Sequence edits in a minibinder against bacterial ribulose-phosphate 3-epimerase

Target sequence: MLSADFYNLEKSLLPLQKENIQALHLDVMDGNFVPNISFGSGLIEKIRKHYDFEFDVHLMVENPDKHLDAFAKAGADILTVHYESSKHIHKTLQRIHFLGKKAGLALNPATPLESVDYLIEDIDLLLIMSVNPGFGGQKFIPQCLRKIELAKEKIQSGKKKILLEVDGGIKVDNVESIIAAGAEYIVSGSDIFGAEDINQRIQKYHRIFKKMDS

Starting binder: MSAASLGFLFEFADGSPRLIVDVPLDELSEEKARELVRAYRRLARENGYPPRDPSLVLSFRSEAQ

A model of the two together, with the target as the first chain:
């Protein structure tokens, strides 16, 4: 499993060998917090031996405290954990910083934004899931727009720079409202990758971003 | 089975939101990767942005059974 995953990754990276790659985002799934299993710290350690990317590791695992040291040692630079996955989430975030790493916090759709009220100064990245993690083909959950707005307000009222990311069901048809709510990182999959004309679809996103920027 | 994705980060100038285009690894080809990079570079050139290499984001997402 691990060697096959690394082989597929290396094969997919080969066409990009001349590109300047700055960061690698890695979703780790344990089959408990989400239904699927991806890979452990062993794959990350192998990748680190051959590459000097910034490793942005998203831990979709139950009881992440058991795993932080291993992923930090393997070469993770950013560790993102789910609020719902730790009984002592404040201590979990402190442990990440103690290991010398940036800390990210992800919220599932049902988790209220007030959950971060006493954590906002302990994170570098806030990820709002606008679909339930671990399930494909989901539509953006409209109630998350208010959560995104509240997240932006809370980040702006704090002293620390915190990146606001939104992932799940984002399409060209809904992205304007998501940006208007305050999202800074937009994750879109098949709406762009599966488009008949990818260049034209990206230009539509760009026009929306540019309009909102002014 | 687990599905891994490769994210292509599009950074636009001047504080615009950032776009991550997620491509599953089993759907990624050399042609598709080049198409995404060209689309990014064309966008930057047409709008007067400095040329930038894409930043890669690797994501593993579960697929529904």
């Amino acid at each position: 499993m691990l060697s096959a995953d690394f082989y597929n990754l290396e094969k997919s990276l080969l066409p990009l060998q001349k590109e300047n790659i700055q960061a690698l985002h890695l979703d780790v799934m344990d089959g408990n917090f989400v239904p699927n299993i991806s890979f452990g710290s062993g794959l990350i350690e192998k990748i680190r031996k051959h590459y000097d990317f910034e490793f942005d590791v998203h831990l979709m695992v139950e009881n992440p405290d058991k795993h932080l040291d291993a992923f930090a040692k393997a070469g993770a630079d950013i560790l993102t954990v789910h609020y719902e996955s730790s009984k002592h989430i404040h201590k979990t975030l402190q442990r990440i910083h103690f290991l010398g790493k940036k800390a990210g916090l992800a919220l599932n759709p049902a988790t209220p934004l007030e959950s971060v009220d006493y954590l906002i100064e302990d994170i570098d990245l806030l990820l709002i899931m606008s679909v339930n993690p671990g399930f494909g083909g989901q539509k953006f959950i409209p109630q998350c727009l208010r959560k995104i707005e509240l997240a932006k307000e809370k980040i702006q009222s704090g002293k620390k720079k915190i990146l606001l990311e939104v992932d799940g069901g984002i399409k060209v048809d809904n992205v304007e409202s998501i940006i208007a709510a305050g999202a800074e990182y937009i994750v879109s999959g098949s709406d762009i990758f599966g488009a008949e004309d990818i260049n034209q679809r990206i230009q539509k996103y760009h026009r929306i971003f540019k309009k909102m920027d002014s | 089975m687990s599905a891994a994705s490769l994210g292509f980060l599009f950074e636009f100038a001047d504080g615009s939101p950032r776009l991550i285009v997620d491509v599953p690894l089993d759907e990624l080809s050399e042609e598709k990767a080049r198409e995404l990079v060209r689309a990014y570079r064309r966008l930057a050139r047409e709008n007067g942005y400095p040329p930038r290499d894409p930043s890669l984001v690797l994501s593993f997402r579960s697929e529904a059974q």

All structures and outcomes below were computed by a structure prediction model, and none was measured in the laboratory.

1. The P24V/L25K mutant's predicted affinity fell below that of the starting binder, which remained the parent sequence. Binder Pro24, in the second strand, had rested on target Phe193, and the following loop residue, Leu25, on target Leu9. The mutant could not be placed reliably. Loss of proline's rigidity or a charge beside a nonpolar surface may have been responsible.

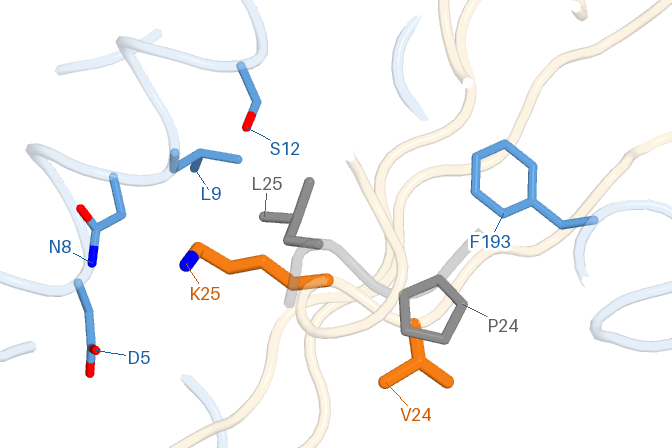
P24V/L25K near target Leu9 and Phe193, with old side chains gray, new ones orange and target residues blue. Only one of the repeated predictions is pictured each time, with dashes for its possible hydrogen bonds; the text goes by what most predictions agree on, which may be fewer bonds.

2. Checked in silico, L36I/Q65R looked like an upgrade and became the parent sequence. In the binder's helix, Leu36 had grazed target Ile198 and Ile202, whereas Ile36 grazed only Ile198. Neither terminal residue made a steady contact. The pose shifted, bringing binder Asp14 into a salt bridge with target Lys210 and breaking one between binder Arg41 and target Glu19. The edited residues' own contacts did not explain the gain.

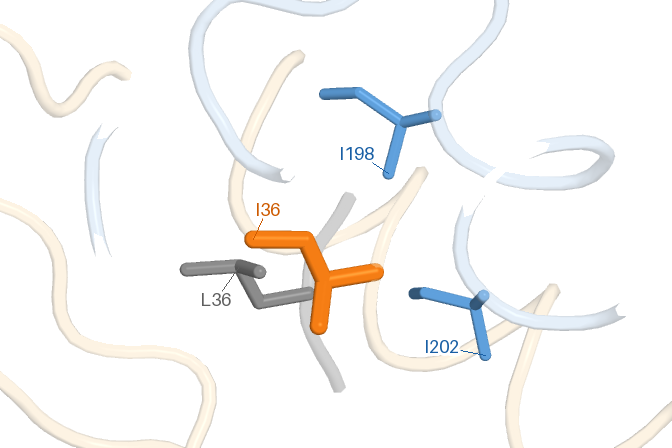
L36I beside target Ile198 and Ile202.

3. With V23W/S62Y, modelled target engagement was greatly reduced. Binder Val23, in the second strand, had packed against target Phe193, and loop residue Ser62 against target Ser38. No dependable pose emerged, possibly because one of the bulky rings could not be accommodated.

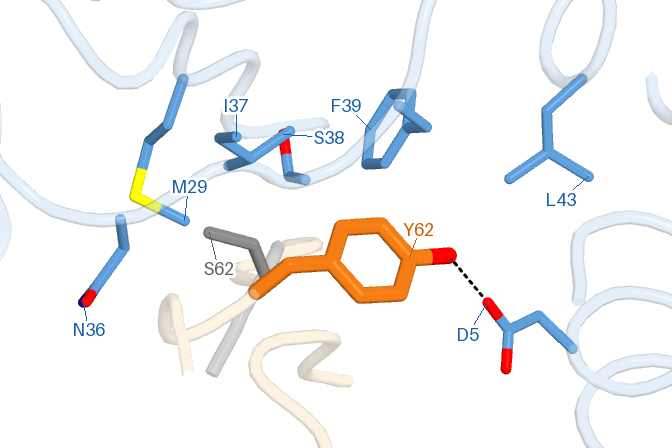
S62Y near target Asn36, Ser38 and Phe39.

4. When V21S was introduced, predicted affinity fell sharply. Binder Val21, in the middle of the second strand, had lain against target Ile192, and the mutant had no well-defined placement. This single edit suggested that the site needed a nonpolar side chain, since serine is smaller, polar and less favorable in strands.

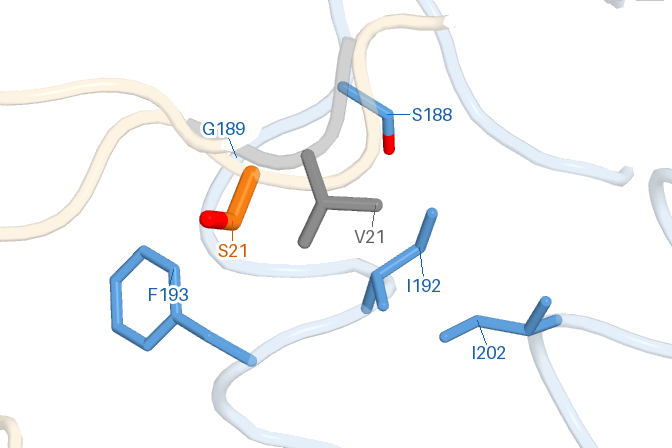
V21S laid onto the parent's pose, near target Ile192 and Phe193.

5. The R34V/P54Y mutant's computed affinity sank below that of the parent sequence. Binder Arg34, in the helix, had only brushed target Leu16, as loop residue Pro54 had target Asn20. Such marginal contacts did not account for the mutant's uncertain pose, so an effect on the binder's own fold was possible.

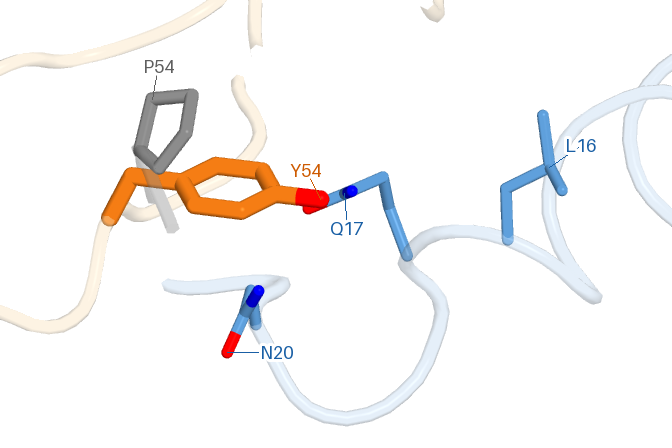
P54Y laid onto the parent's pose, near target Leu16 and Asn20.

6. In silico, R18D/E27D appeared to be a major downgrade. Binder Arg18, in the second strand, had formed backbone hydrogen bonds with target Glu184 and Ile186 and leaned on Tyr185. Loop residue Glu27 had contacted target Phe193. The mutant's position was unresolved. Aspartate is short, favors strands poorly and at position 18 would bring negative charge near target Glu184, although the edits were not separated.

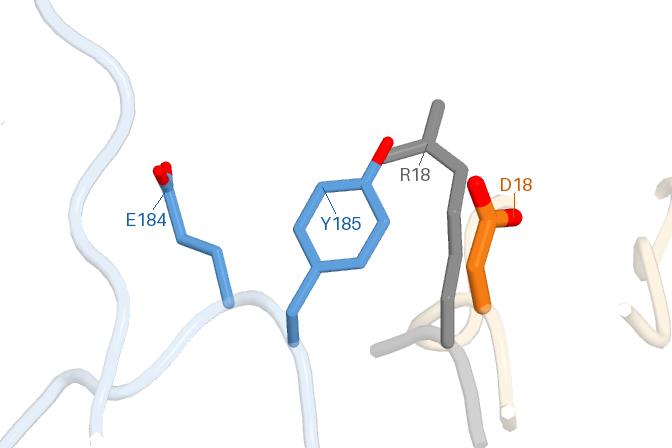
R18D laid onto the parent's pose, beside target Glu184 and Tyr185.

7. Predicted engagement was much weaker with F10A/E30Q. Binder Phe10, in the first strand, had covered target Ile202, and helix residue Glu30 had touched target Leu16. No trustworthy complex was obtained. Removing the aromatic ring was the more drastic change chemically, but the loss of charge could also have mattered.

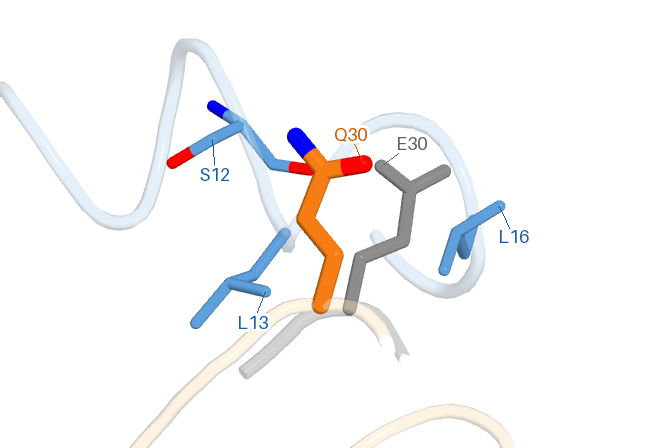
E30Q laid onto the parent's pose, near target Ser12 and Leu16.

8. When E30A/N47K was put into the binder, expected affinity dropped steeply. At opposite ends of its helix, Glu30 had met target Leu16 and Asn47 had lightly contacted target His206 and Lys210. The mutant could not be docked with confidence. Lys47 might have repelled target Lys210, or the acid at position 30, also removed in mutant 7, might have been needed.

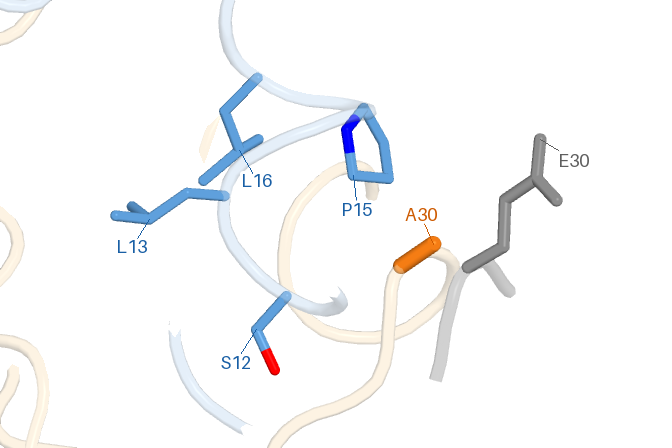
E30A near target Pro15 and Leu16.

9. The A3E/S62E mutant's predicted affinity rose above that of the parent sequence, which it replaced. Binder position 3 made no steady contact before or after. In a shifted pose, binder Glu62 left the serine's site on target Ser38, formed a backbone hydrogen bond with target Met60 and packed against Val61. Binder Leu9 and Asp22 gained contacts with target Tyr185 and Val187, respectively, while the salt bridge to target Lys210 disappeared. The benefit may have come from this reseating rather than from either new charge.

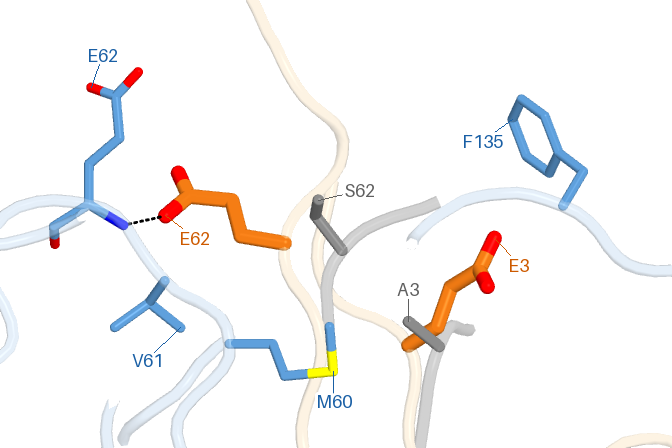
A3E/S62E with the old binder laid onto the new pose, showing target Met60, Val61 and Phe135.

10. Evaluated computationally, I20K looked like an improvement and was carried forward. Binder Ile20, in the second strand, had made backbone hydrogen bonds with target Ile186 and Ser188 and packed against Val187. Lys20 kept these as the pose adjusted, and added packing on target Tyr185 and a salt bridge with Glu165. Lysine probably suited the site because its hydrocarbon stem could cover the target strand while its amine reached the acid.

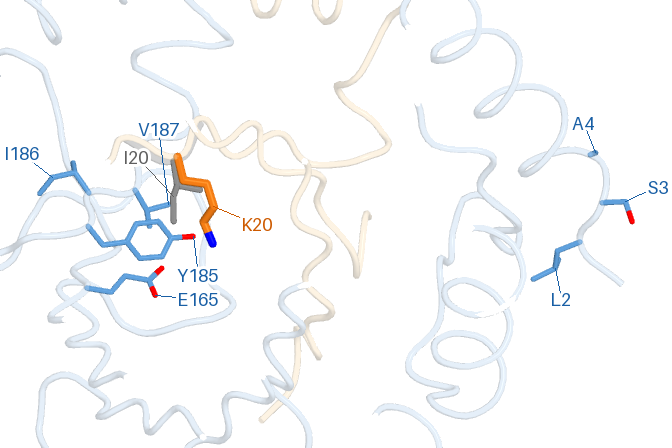
I20K beside target Glu165, Tyr185 and Val187.

11. L19I/L25S strongly reduced modelled engagement. In the binder's second strand, Leu19 had fitted among target Ile186, Ile192, Tyr205 and Phe209, and Ile19 no longer reached Ile192. Ser25 gave up the leucine's contact with target Leu9 and merely skimmed Asp5. The pose moved, and binder Asp22 lost target Val187. Poorer nonpolar packing at either edited site could have contributed.

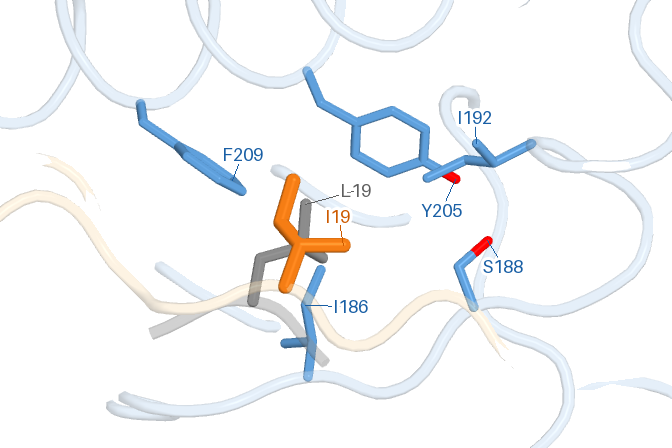
L19I among target Ile186, Ile192, Tyr205 and Phe209.

12. When L9P/P24G was introduced, computed affinity fell markedly. Binder Leu9, in the first strand, had rested on target Tyr185, and binder Pro24 on target Phe193. No credible pose remained. Proline lacks the backbone NH used in strand pairing, and glycine offers no side chain for packing, so either edit might have been disruptive.

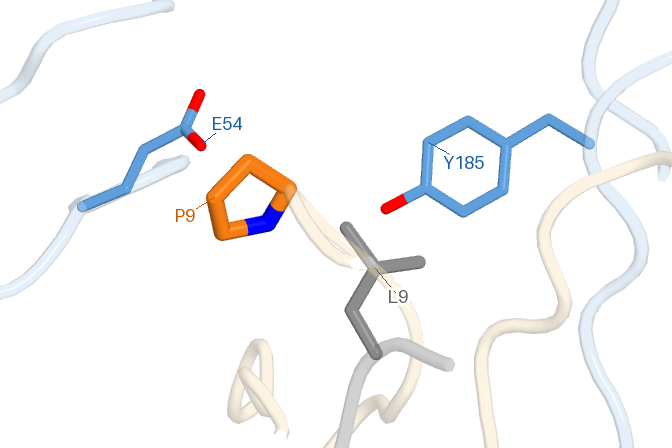
L9P laid onto the parent's pose, near target Glu54 and Tyr185.

13. The L9F/L25I mutant's predicted affinity sank far below that of the parent sequence. Binder Phe9 kept the contact with target Tyr185 and added His25, while binder Ile25 still touched target Leu9. The pose shifted, placing binder Glu35 near the like charge of target Asp197. That repulsion may have contributed, but the contacts hardly explained so large a loss.

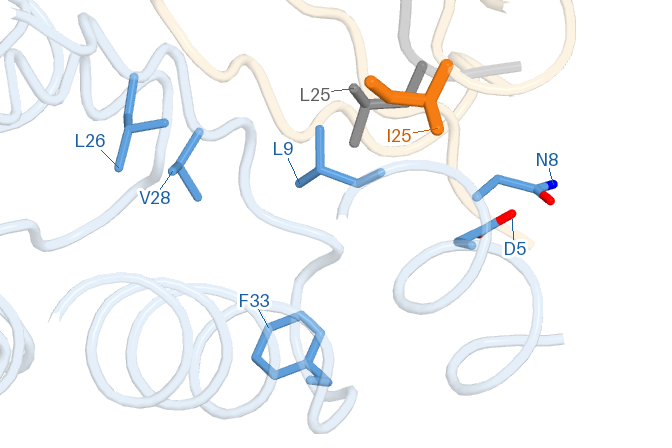
L25I near target Asp5, Leu9 and Phe33.

14. In silico, A44V/P51E looked like an upgrade and became the parent sequence. Neither helix position 44 nor loop position 51 of the binder touched the target steadily, before or after. Binder Phe60 gained contact with target Ile37, and binder Lys32 lost target Phe193. The benefit was presumably indirect.

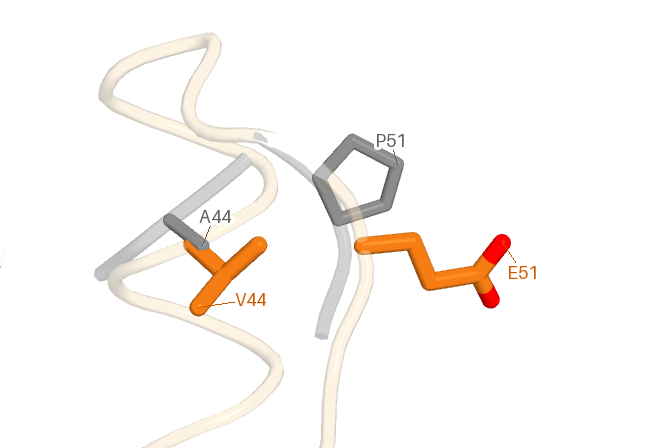
A44V/P51E, with no target residue close enough to be drawn.

15. Predicted engagement was substantially reduced by P17R/R41L. Binder Pro17, just before the second strand, had nestled against target Ile179, Glu184 and Phe209. Arg17 retained only Phe209 of these, but added a hydrogen bond to the backbone of target Ala183 and a salt bridge with Asp213. Helix residue Leu41 grazed target Glu19, where the arginine had lacked a steady contact. As the pose shifted, binder Leu56 lost target Tyr51, and binder Leu58 lost target Phe53 and Phe55. The polar gains apparently did not offset the lost packing.

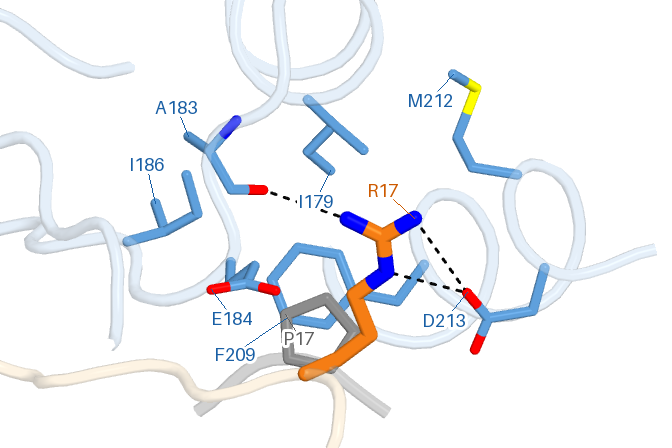
P17R near target Ile179, Ala183, Phe209 and Asp213.

16. When P17R/K20I was put into the binder, expected affinity dropped sharply. Binder Arg17 again paired with target Asp213, but made none of the proline's packing contacts. Binder Ile20 preserved the backbone bonds and the contact with target Val187, yet gave up Tyr185 and the salt bridges that Lys20 had by then formed with Asp56 and Glu165. The pose moved, and both edits plausibly carried a cost.

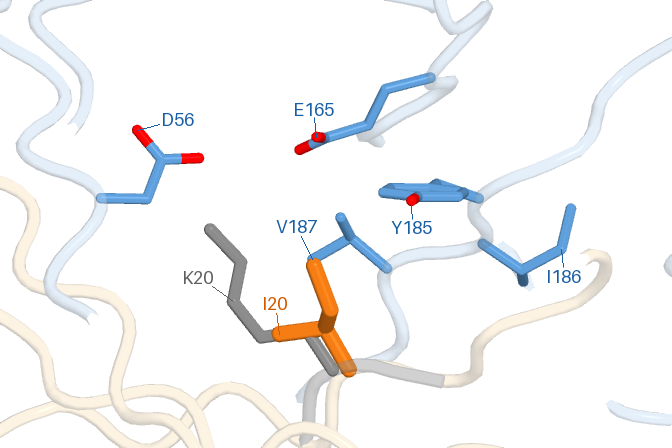
K20I near target Asp56, Glu165 and Tyr185.

17. The K20I/A64R mutant's computed affinity fell well below that of the parent sequence. Binder Ile20 again forfeited target Asp56, Glu165 and Tyr185. Near the binder's C terminus, where Ala64 had lacked a steady partner, Arg64 formed a backbone hydrogen bond with target Gly134 and lay against Phe135. The shifted pose also lost contacts with target Tyr51 and Phe53. Together with mutants 10 and 16, this pointed to the removal of Lys20 as the likely cause.

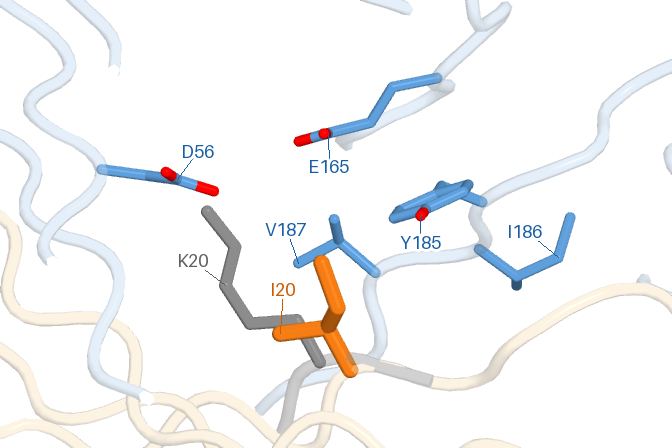
K20I beside target Asp56, Glu165 and Val187.

The best design was mutant 14, which carried A3E/I20K/L36I/A44V/P51E/S62E/Q65R. It had a confidently modelled interface and was predicted to bind far better than the starting binder.

Final binder: MSEASLGFLFEFADGSPRLKVDVPLDELSEEKAREIVRAYRRLVRENGYPERDPSLVLSFREEAR

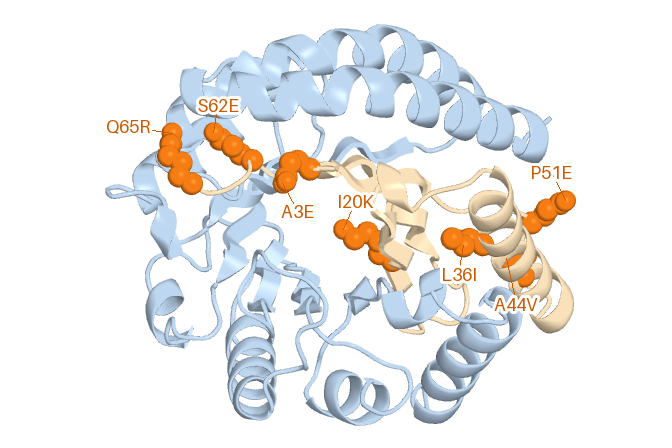
The whole final complex, with the target pale blue, the binder pale orange and side chains that differ from the start as orange spheres.

The predictions favored a binder that paired backbones with two target strands: binder Arg18, Lys20 and Asp22 along target Glu184 to Ser188, and binder Leu56 and Leu58 along target Glu54 to Asp56. Single edits supported a long, positive side chain at binder position 20, reaching target Asp56 and Glu165, and a nonpolar one at position 21, against target Ile192.

Other preferences rested on paired edits or the modelled contacts alone. These were compact Pro17 against target Ile179 and Phe209, Leu19 in the adjoining hydrophobic pocket, Val23 and Pro24 on target Phe193, and aromatic Phe10 on target Ile202. Hydrophobic binder residues 56, 58 and 60 covered target Tyr51, Phe53, Phe55, Phe33 and Ile37. The predictions argued against making the second strand's nonpolar anchors smaller, polar or much bulkier, removing Lys20, or trading close packing for peripheral polar contacts.